User: An exposed tryptophan, with lysines and arginines nearby, marks this site on a type II toxin-antitoxin HicA family toxin from the Parcubacteria group.

Target: MPEEDKIQRKELWRSLNNVRQGDWEKAGKRLGLDVFRYYGKGDHYVIRDPAYPDPSDYRGLITTVDKALNKISNQKIFKQILNCGIPEDNIWRALKMLK

Starting binder, 82 residues: MRRRRPGEKLTIEEAEELFEFLLSVLDWEDDEEEVRESARELLKMFGDFAEAVEELFRRRGYSSEKAREVRRIVREVKRELQ

Predicted starting complex, target first:
């Protein structure tokens, strides 16, 4: 990866404070992941690996996206999606943070 | 992260989650500066994070070099913030 692109990626990583629940819902769908919304106390989204379609199968859970997000929580979500083997730049593009 | 009351301490499970996040950052790019920045933010958010990491080590028995490096970084950043 060129050095200029590495600097840009670090800047994107540090700017994750601006990502909201709705951005993650859309990104998850663009990445082909299963996205579910759970209403009520602890209102949140669940992002799941479609290879595990049974919602009770713990192996399919990628992450939860709470309503109260900050930079650290967004960075954790990003890493959990990355750890599924999804290419880093696909995640940035799904977030509309990279062209 | 769930909503927290003022002065509420991290549970061991919360500390583990945050520590393992820092470990994953170090492992991803081998980038100590990103780990330091994240540790700084966590220490500002959770006043007991450094203590919680020490308790986590006592209870989980981490042995990897990278885990010890993250603990060292948390200690160093805490000193810098004092």
């Amino acid at each position: 990866m060129p050095e200029e692109d590495k600097i840009q990626r670090k800047e994107l990583w540090r700017s994750l404070n601006n990502v909201r629940q709705g951005d993650w819902e859309k990104a998850g769908k663009r990445l082909g992941l299963d996205v579910f919304r759970y209403y009520g106390k602890g209102d949140h989204y669940v992002i799941r690996d479609p290879a595990y379609p049974d919602p009770s199968d713990y192996r399919g859970l990628i992450t939860t996206v709470d309503k109260a997000l900050n930079k650290i929580s967004n960075q954790k979500i990003f890493k959990q999606i990355l750890n599924c083997g999804i290419p880093e730049d696909n995640i940035w593009r799904a977030l509309k943070m990279l062209k | 992260m769930r909503r927290r009351r003022p002065g509420e301490k991290l549970t061991i499970e919360e500390a583990e989650e945050l520590f393992e996040f820092l470990l994953s950052v170090l492992d991803w790019e081998d980038d100590e500066e990103e780990v330091r920045e994240s540790a700084r933010e966590l220490l500002k958010m959770f006043g007991d994070f450094a203590e919680a990491v020490e308790e986590l080590f006592r209870r989980r028995g981490y042995s990897s070099e990278k885990a010890r490096e993250v603990r060292r970084i948390v200690r160093e950043v805490k000193r810098e913030l004092q």

Where do these structures come from?

Reply: Structures and outcomes alike are computed, with no experiment behind them. Each variant changes the binder and is compared with the current lead, initially the starting design.

User: Binder E17 and D31 form salt bridges with target K76 and K10, while E37 grazes target K71. With E17→D, D31→E and E37→V, is predicted binding up, down or flat?

Reply: Down, sharply. The model cannot place this variant reliably. Altering the reach of both bridging side chains may matter, but no change is isolated.

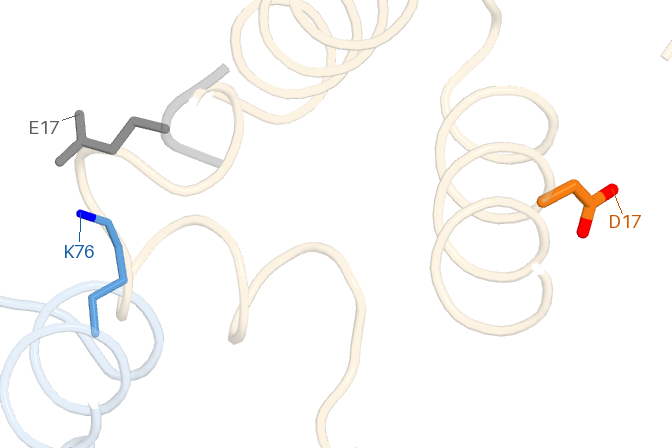
E17→D by target K76, overlaid on the earlier pose, with the old side chain gray, the new orange and target residues blue. The close-ups each come from a single predicted structure, whose polar contacts are dashed; the text follows the consensus of the predictions, so the two can differ.

User: Binder S24 has a backbone hydrogen bond with target K79, W28 lies against target W13, F78, K79, L82 and E88, and E34 engages target W13 and R14. Do S24→D, W28→S and E34→Q make a better binder?

Reply: No, a worse one is predicted, with an uncertain pose. Losing the large ring at 28 is one plausible cause.

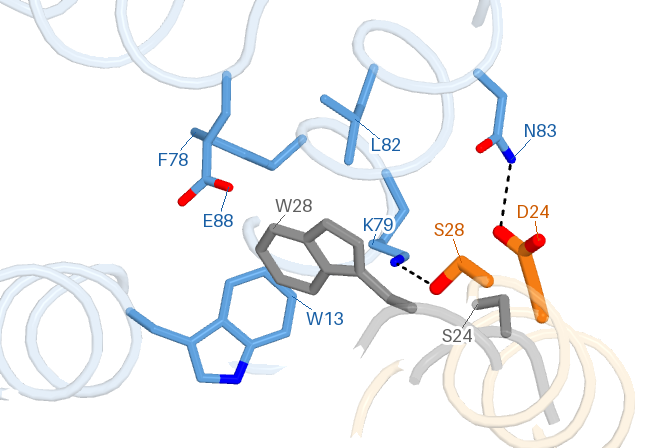
W28→S and S24→D near target W13, F78, K79 and L82.

User: F21, on the binder's first helix, nestles among target W13, I72, Q75 and K76. Does F21→W outperform the current lead?

Reply: It is predicted to underperform badly, and no dependable pose emerges. The larger ring may not fit.

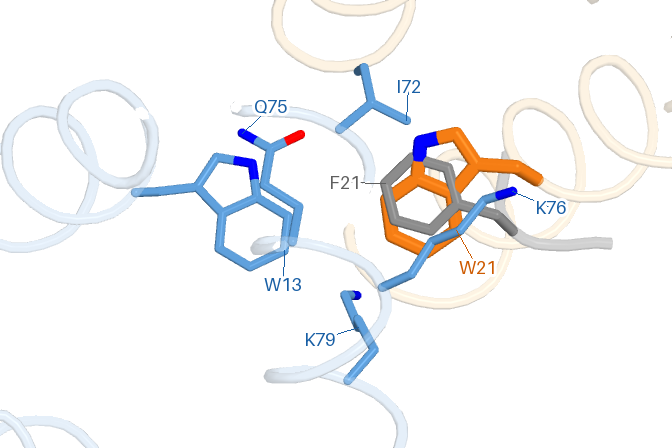
F21→W among target W13, I72, Q75 and K76.

User: Assume F21→T replaces that same ring. Is binding predicted to drop?

Reply: Yes, and the placement is again unreliable. Small, polar threonine probably covers too little, so the spot seems to suit phenylalanine's size and shape.

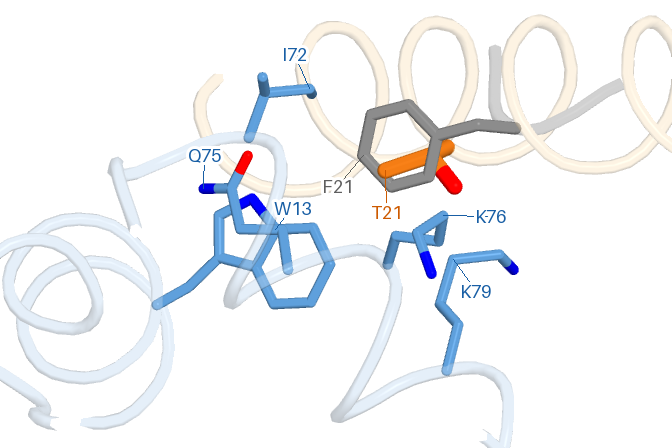
F21→T beside target W13, I72, Q75 and K76.

User: I only have budget for improvements. Do W28→Y, D31→L and E41→K qualify? Binder W28 covers the target's W13 and F78 patch, D31 pairs with target K10, and E41 meets target K71 and I72.

Reply: They don't; predicted binding falls steeply, without a trustworthy pose. Removing two acids and adding a lysine likely suits this positive surface poorly, though the smaller ring could contribute.

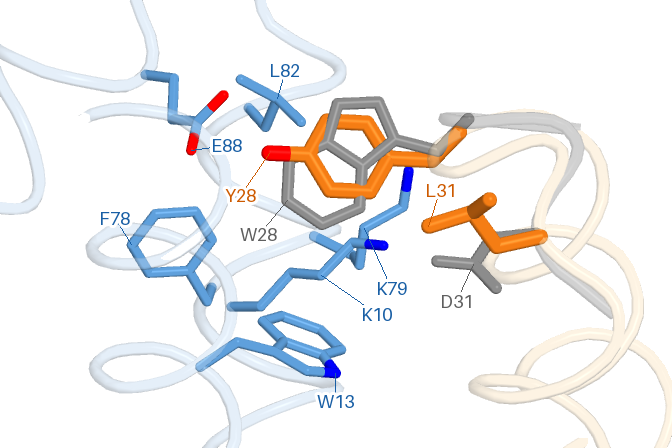
W28→Y and D31→L overlaid on the earlier pose, near target K10, W13 and F78.

User: Binder L18 brushes target K76, S24 bonds to target K79, and E41 bridges to target K71. Up, down or flat for L18→F, S24→T and E41→D?

Reply: Far down, by prediction. The pose is too uncertain to explain why, though added bulk on the first helix is a possibility.

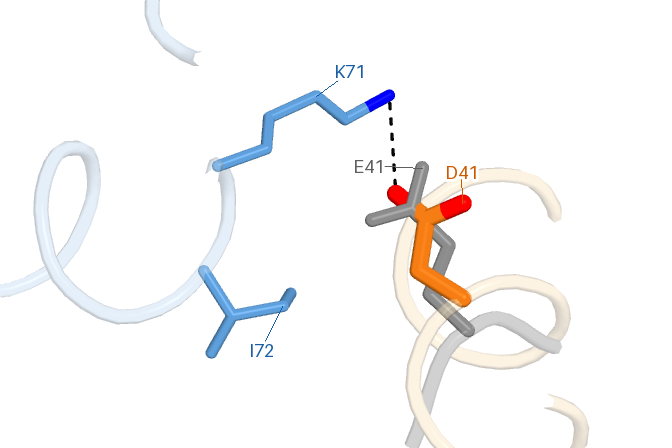
E41→D beside target K71 and I72.

User: Do F21→D, E34→Y and E41→Q improve the binder? The old residues contact target W13 and I72, W13 and R14, and K71 and I72, respectively.

Reply: No, it is predicted to be much worse, with no settled placement. A charge replaces a nonpolar ring and two bridging acids disappear; any of these could hurt.

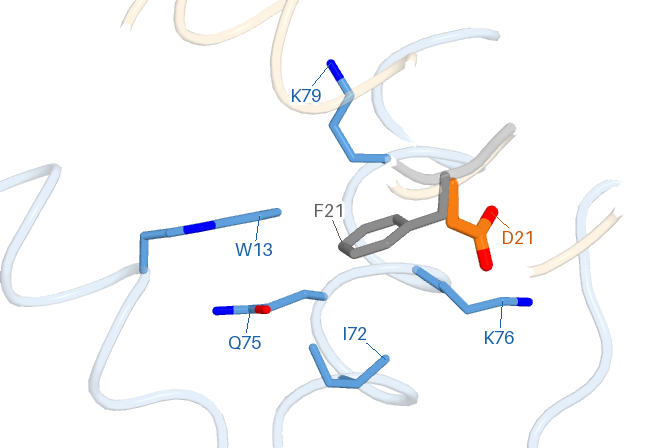
F21→D overlaid on the earlier pose, among target W13, I72, Q75 and K76.

User: Binder E29, on the first helix, sits near the like-charged target E88. Does E29→F outperform the current lead?

Reply: It does, by a wide predicted margin, and becomes the current lead. F29 rests against target R9, K10 and W13. Binder W28 gains packing and a backbone hydrogen bond with target R9, and D31 packs against target K10. The likely benefit is trading repulsion for a ring that covers tryptophan and the nonpolar stems of basic side chains.

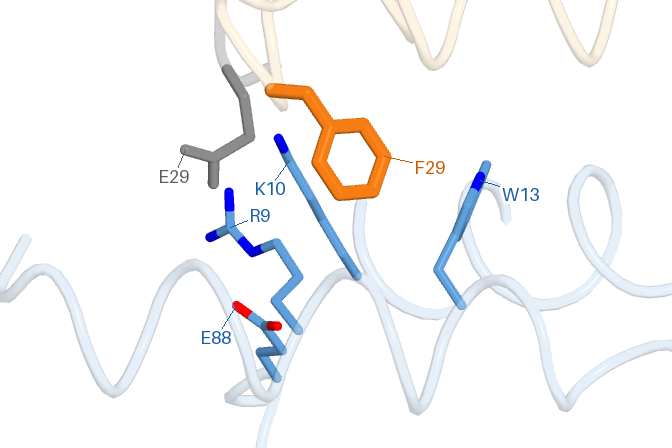
E29→F with target R9, K10, W13 and E88.

User: Binder E17 pairs with target K76, while F21 and F29 both touch target W13. Assume E17→Y, F21→I and F29→W. Is binding predicted to drop?

Reply: Yes, heavily. Y17 lies against target K76 and Q80 without a salt bridge, and I21 loses target W13 and I72. W29 keeps the same partners, but binder W28 loses target R9 and F78. Thinner nonpolar packing may be responsible, though the changes can't be separated.

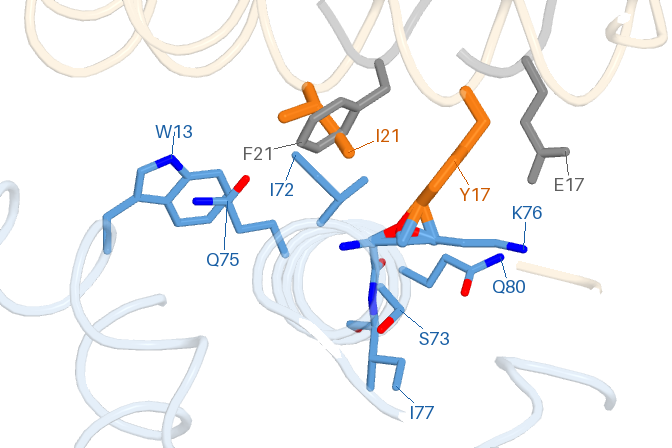
F21→I and E17→Y near target W13, I72, K76 and Q80.

User: Binder M1 touches target S73, F29 covers target R9, K10 and W13, and E34 bridges to target R14. Do M1→Q, F29→Q and E34→K earn a place in my budget?

Reply: They don't; predicted binding plunges and the pose is unreliable. Losing the ring and putting lysine beside arginine are both plausible causes.

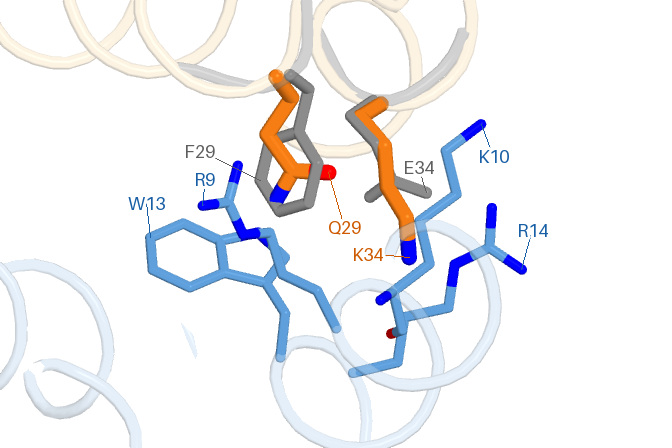
F29→Q and E34→K overlaid on the earlier pose, near target R9, K10, W13 and R14.

User: In the binder's opening loop, M1 touches target S73, while R3 and L10 make no lasting contact. Up, down or flat for M1→L, R3→P and L10→V?

Reply: Up, in the prediction, so this is now the current lead. L1 packs against target I72 and makes a backbone hydrogen bond with target N70, and binder V25 reaches target W13. P3 and V10 have no persistent contact but might shape the loop, so the credit belongs to the set.

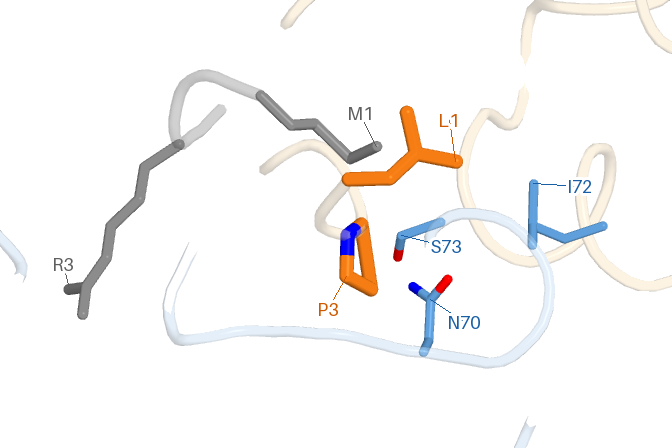
M1→L and R3→P near target N70, I72 and S73, with the old binder overlaid on the new pose.

User: Binder L1 now meets target N70 and I72. Does L1→H make a better binder?

Reply: No, a worse one is predicted. H1 holds no stable contact, perhaps because polar histidine suits the isoleucine surface less well.

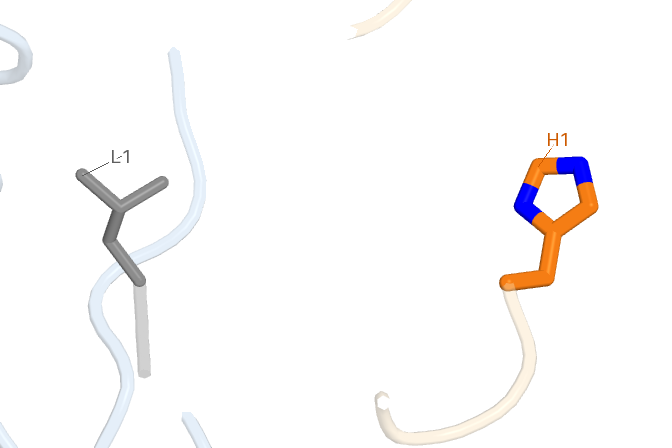
L1→H, with the old binder overlaid on the new pose and no target residue near enough to draw.

User: Binder W28 spans target R9, W13, F78, L82 and E88. Does W28→D outperform the current lead?

Reply: It is predicted to fall far short. D28 forms a salt bridge with target K79, but the ring's contacts vanish, as do binder L1's bond to target N70 and V25's contact with target W13. A charge pair apparently cannot replace that broad packing.

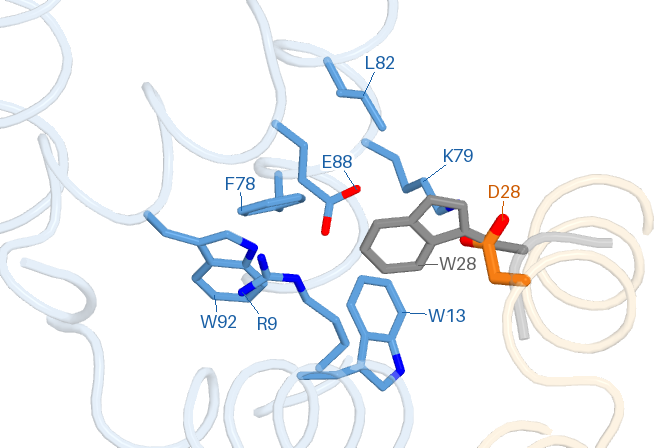
W28→D near target R9, W13, F78, K79 and L82.

User: On the binder's second helix, E37 and E41 bridge to target K71, and S38 skims target I72 and Q75. Assume E37→D, S38→A and E41→D. Is binding predicted to drop?

Reply: No, it should stay about level, leaving the current lead in place. Both shorter acids still reach target K71, suggesting some freedom in length. Binder M45 loses target I72 and L1 its hydrogen bond, while L1 and F21 gain packing.

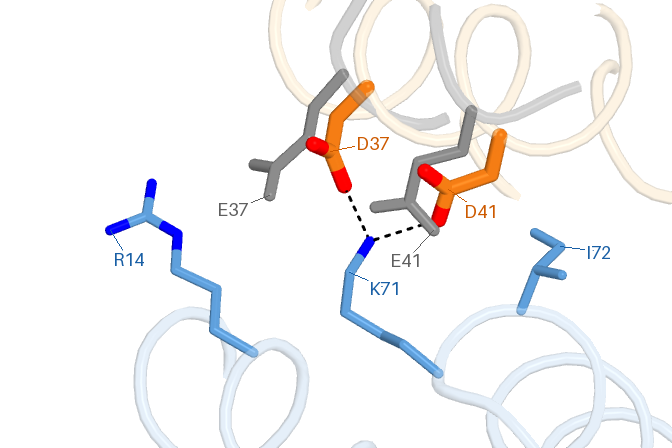
E41→D and E37→D near target R14, K71 and I72.

User: F57, on the binder's third helix, has no regular contact with the target. Is F57→A worth my budget?

Reply: No; predicted binding is essentially flat, so it isn't kept. A57 also stays off the interface, which probably explains that.

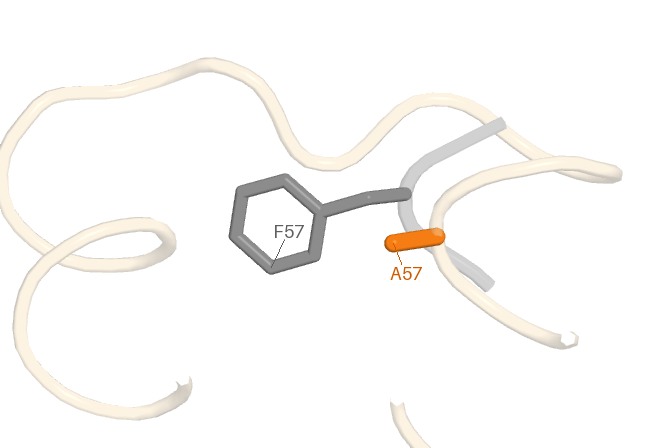
F57→A, with no target residue near enough to draw.

User: Binder E37 pairs with target K71, S38 lightly touches target I72 and Q75, and K66 sits off the interface on the fourth helix. Up, down or flat for E37→D, S38→A and K66→A?

Reply: Down, by a large predicted margin. D37 keeps its bridge, but binder L1 and W28 lose their backbone hydrogen bonds and V25 leaves target W13. The first two changes were tolerated alongside E41→D, so K66→A or the combination may be responsible; the contacts don't reveal how.

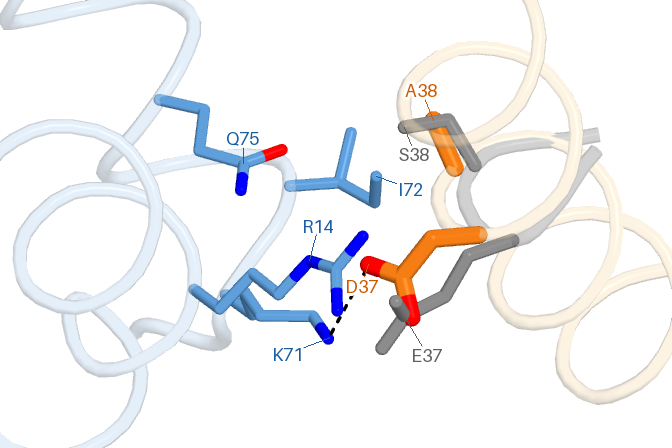
E37→D and S38→A near target R14, K71, I72 and Q75.

User: Binder loop residue D30 has no steady partner, S38 grazes target I72 and Q75, and E41 meets target K71 and I72. Do D30→G, S38→A and E41→D improve the binder?

Reply: No, it is predicted to be much the same, and the current lead stays. D41 still touches target I72 but loses its bridge, while binder E33 gains one with target K10, possibly compensating.

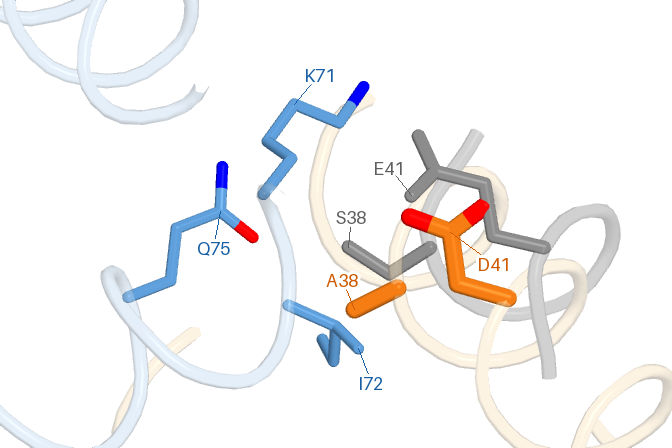
E41→D and S38→A near target K71, I72 and Q75.

User: Does D30→G alone, at that same noncontacting loop position, outperform the current lead?

Reply: Predicted performance is on par, so it isn't adopted. G30 finds no partner either. Binder E33 pairs with target K10 and E34 touches target W13, evidently to little effect.

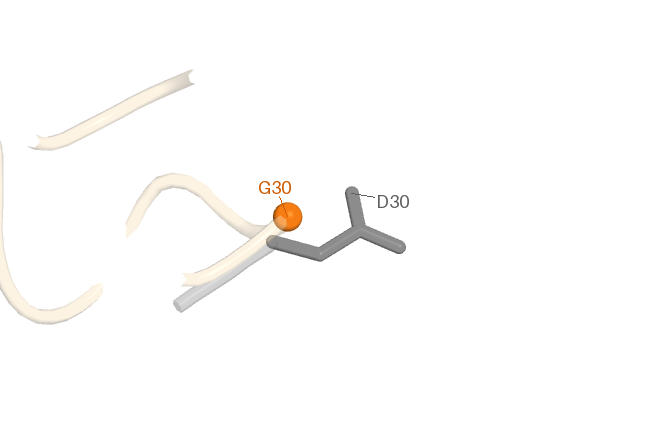
D30→G, with no target residue near enough to draw.

User: Which design is best overall, and what does this target want?

Reply: The best carries E29→F, M1→L, R3→P and L10→V. It is predicted to bind far better than the start, with a confidently modelled interface.

Its sequence: LRPRRPGEKVTIEEAEELFEFLLSVLDWFDDEEEVRESARELLKMFGDFAEAVEELFRRRGYSSEKAREVRRIVREVKRELQ

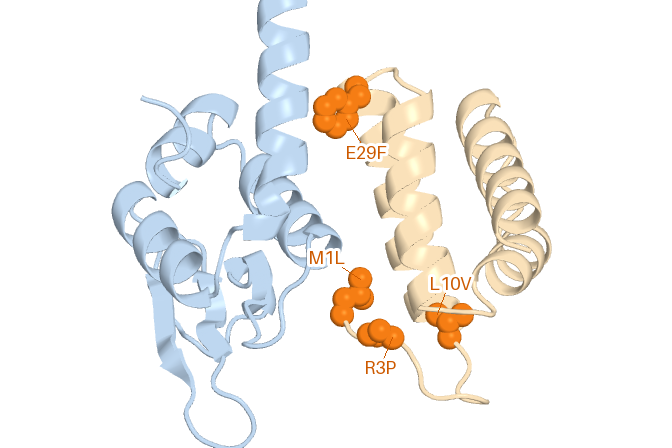
The final complex, with the target pale blue, the binder pale orange and side chains that differ from the start as orange spheres.

The predictions favor an aromatic cluster around target W13: binder F21, W28 and F29, supported by V25. They favor nonpolar side chains by target I72, notably binder L1. Around these, they favor acids facing the target's basic residues: binder E17 with K76, D31 with K10, E34 with R14, and E37 and E41 with K71, where aspartate can be tolerated.

They argue against a larger or much smaller residue at binder position 21, an acid at 28 or 29, and histidine at 1. Lysines facing the target's positive charges also look unfavorable, though they appear only in combined changes.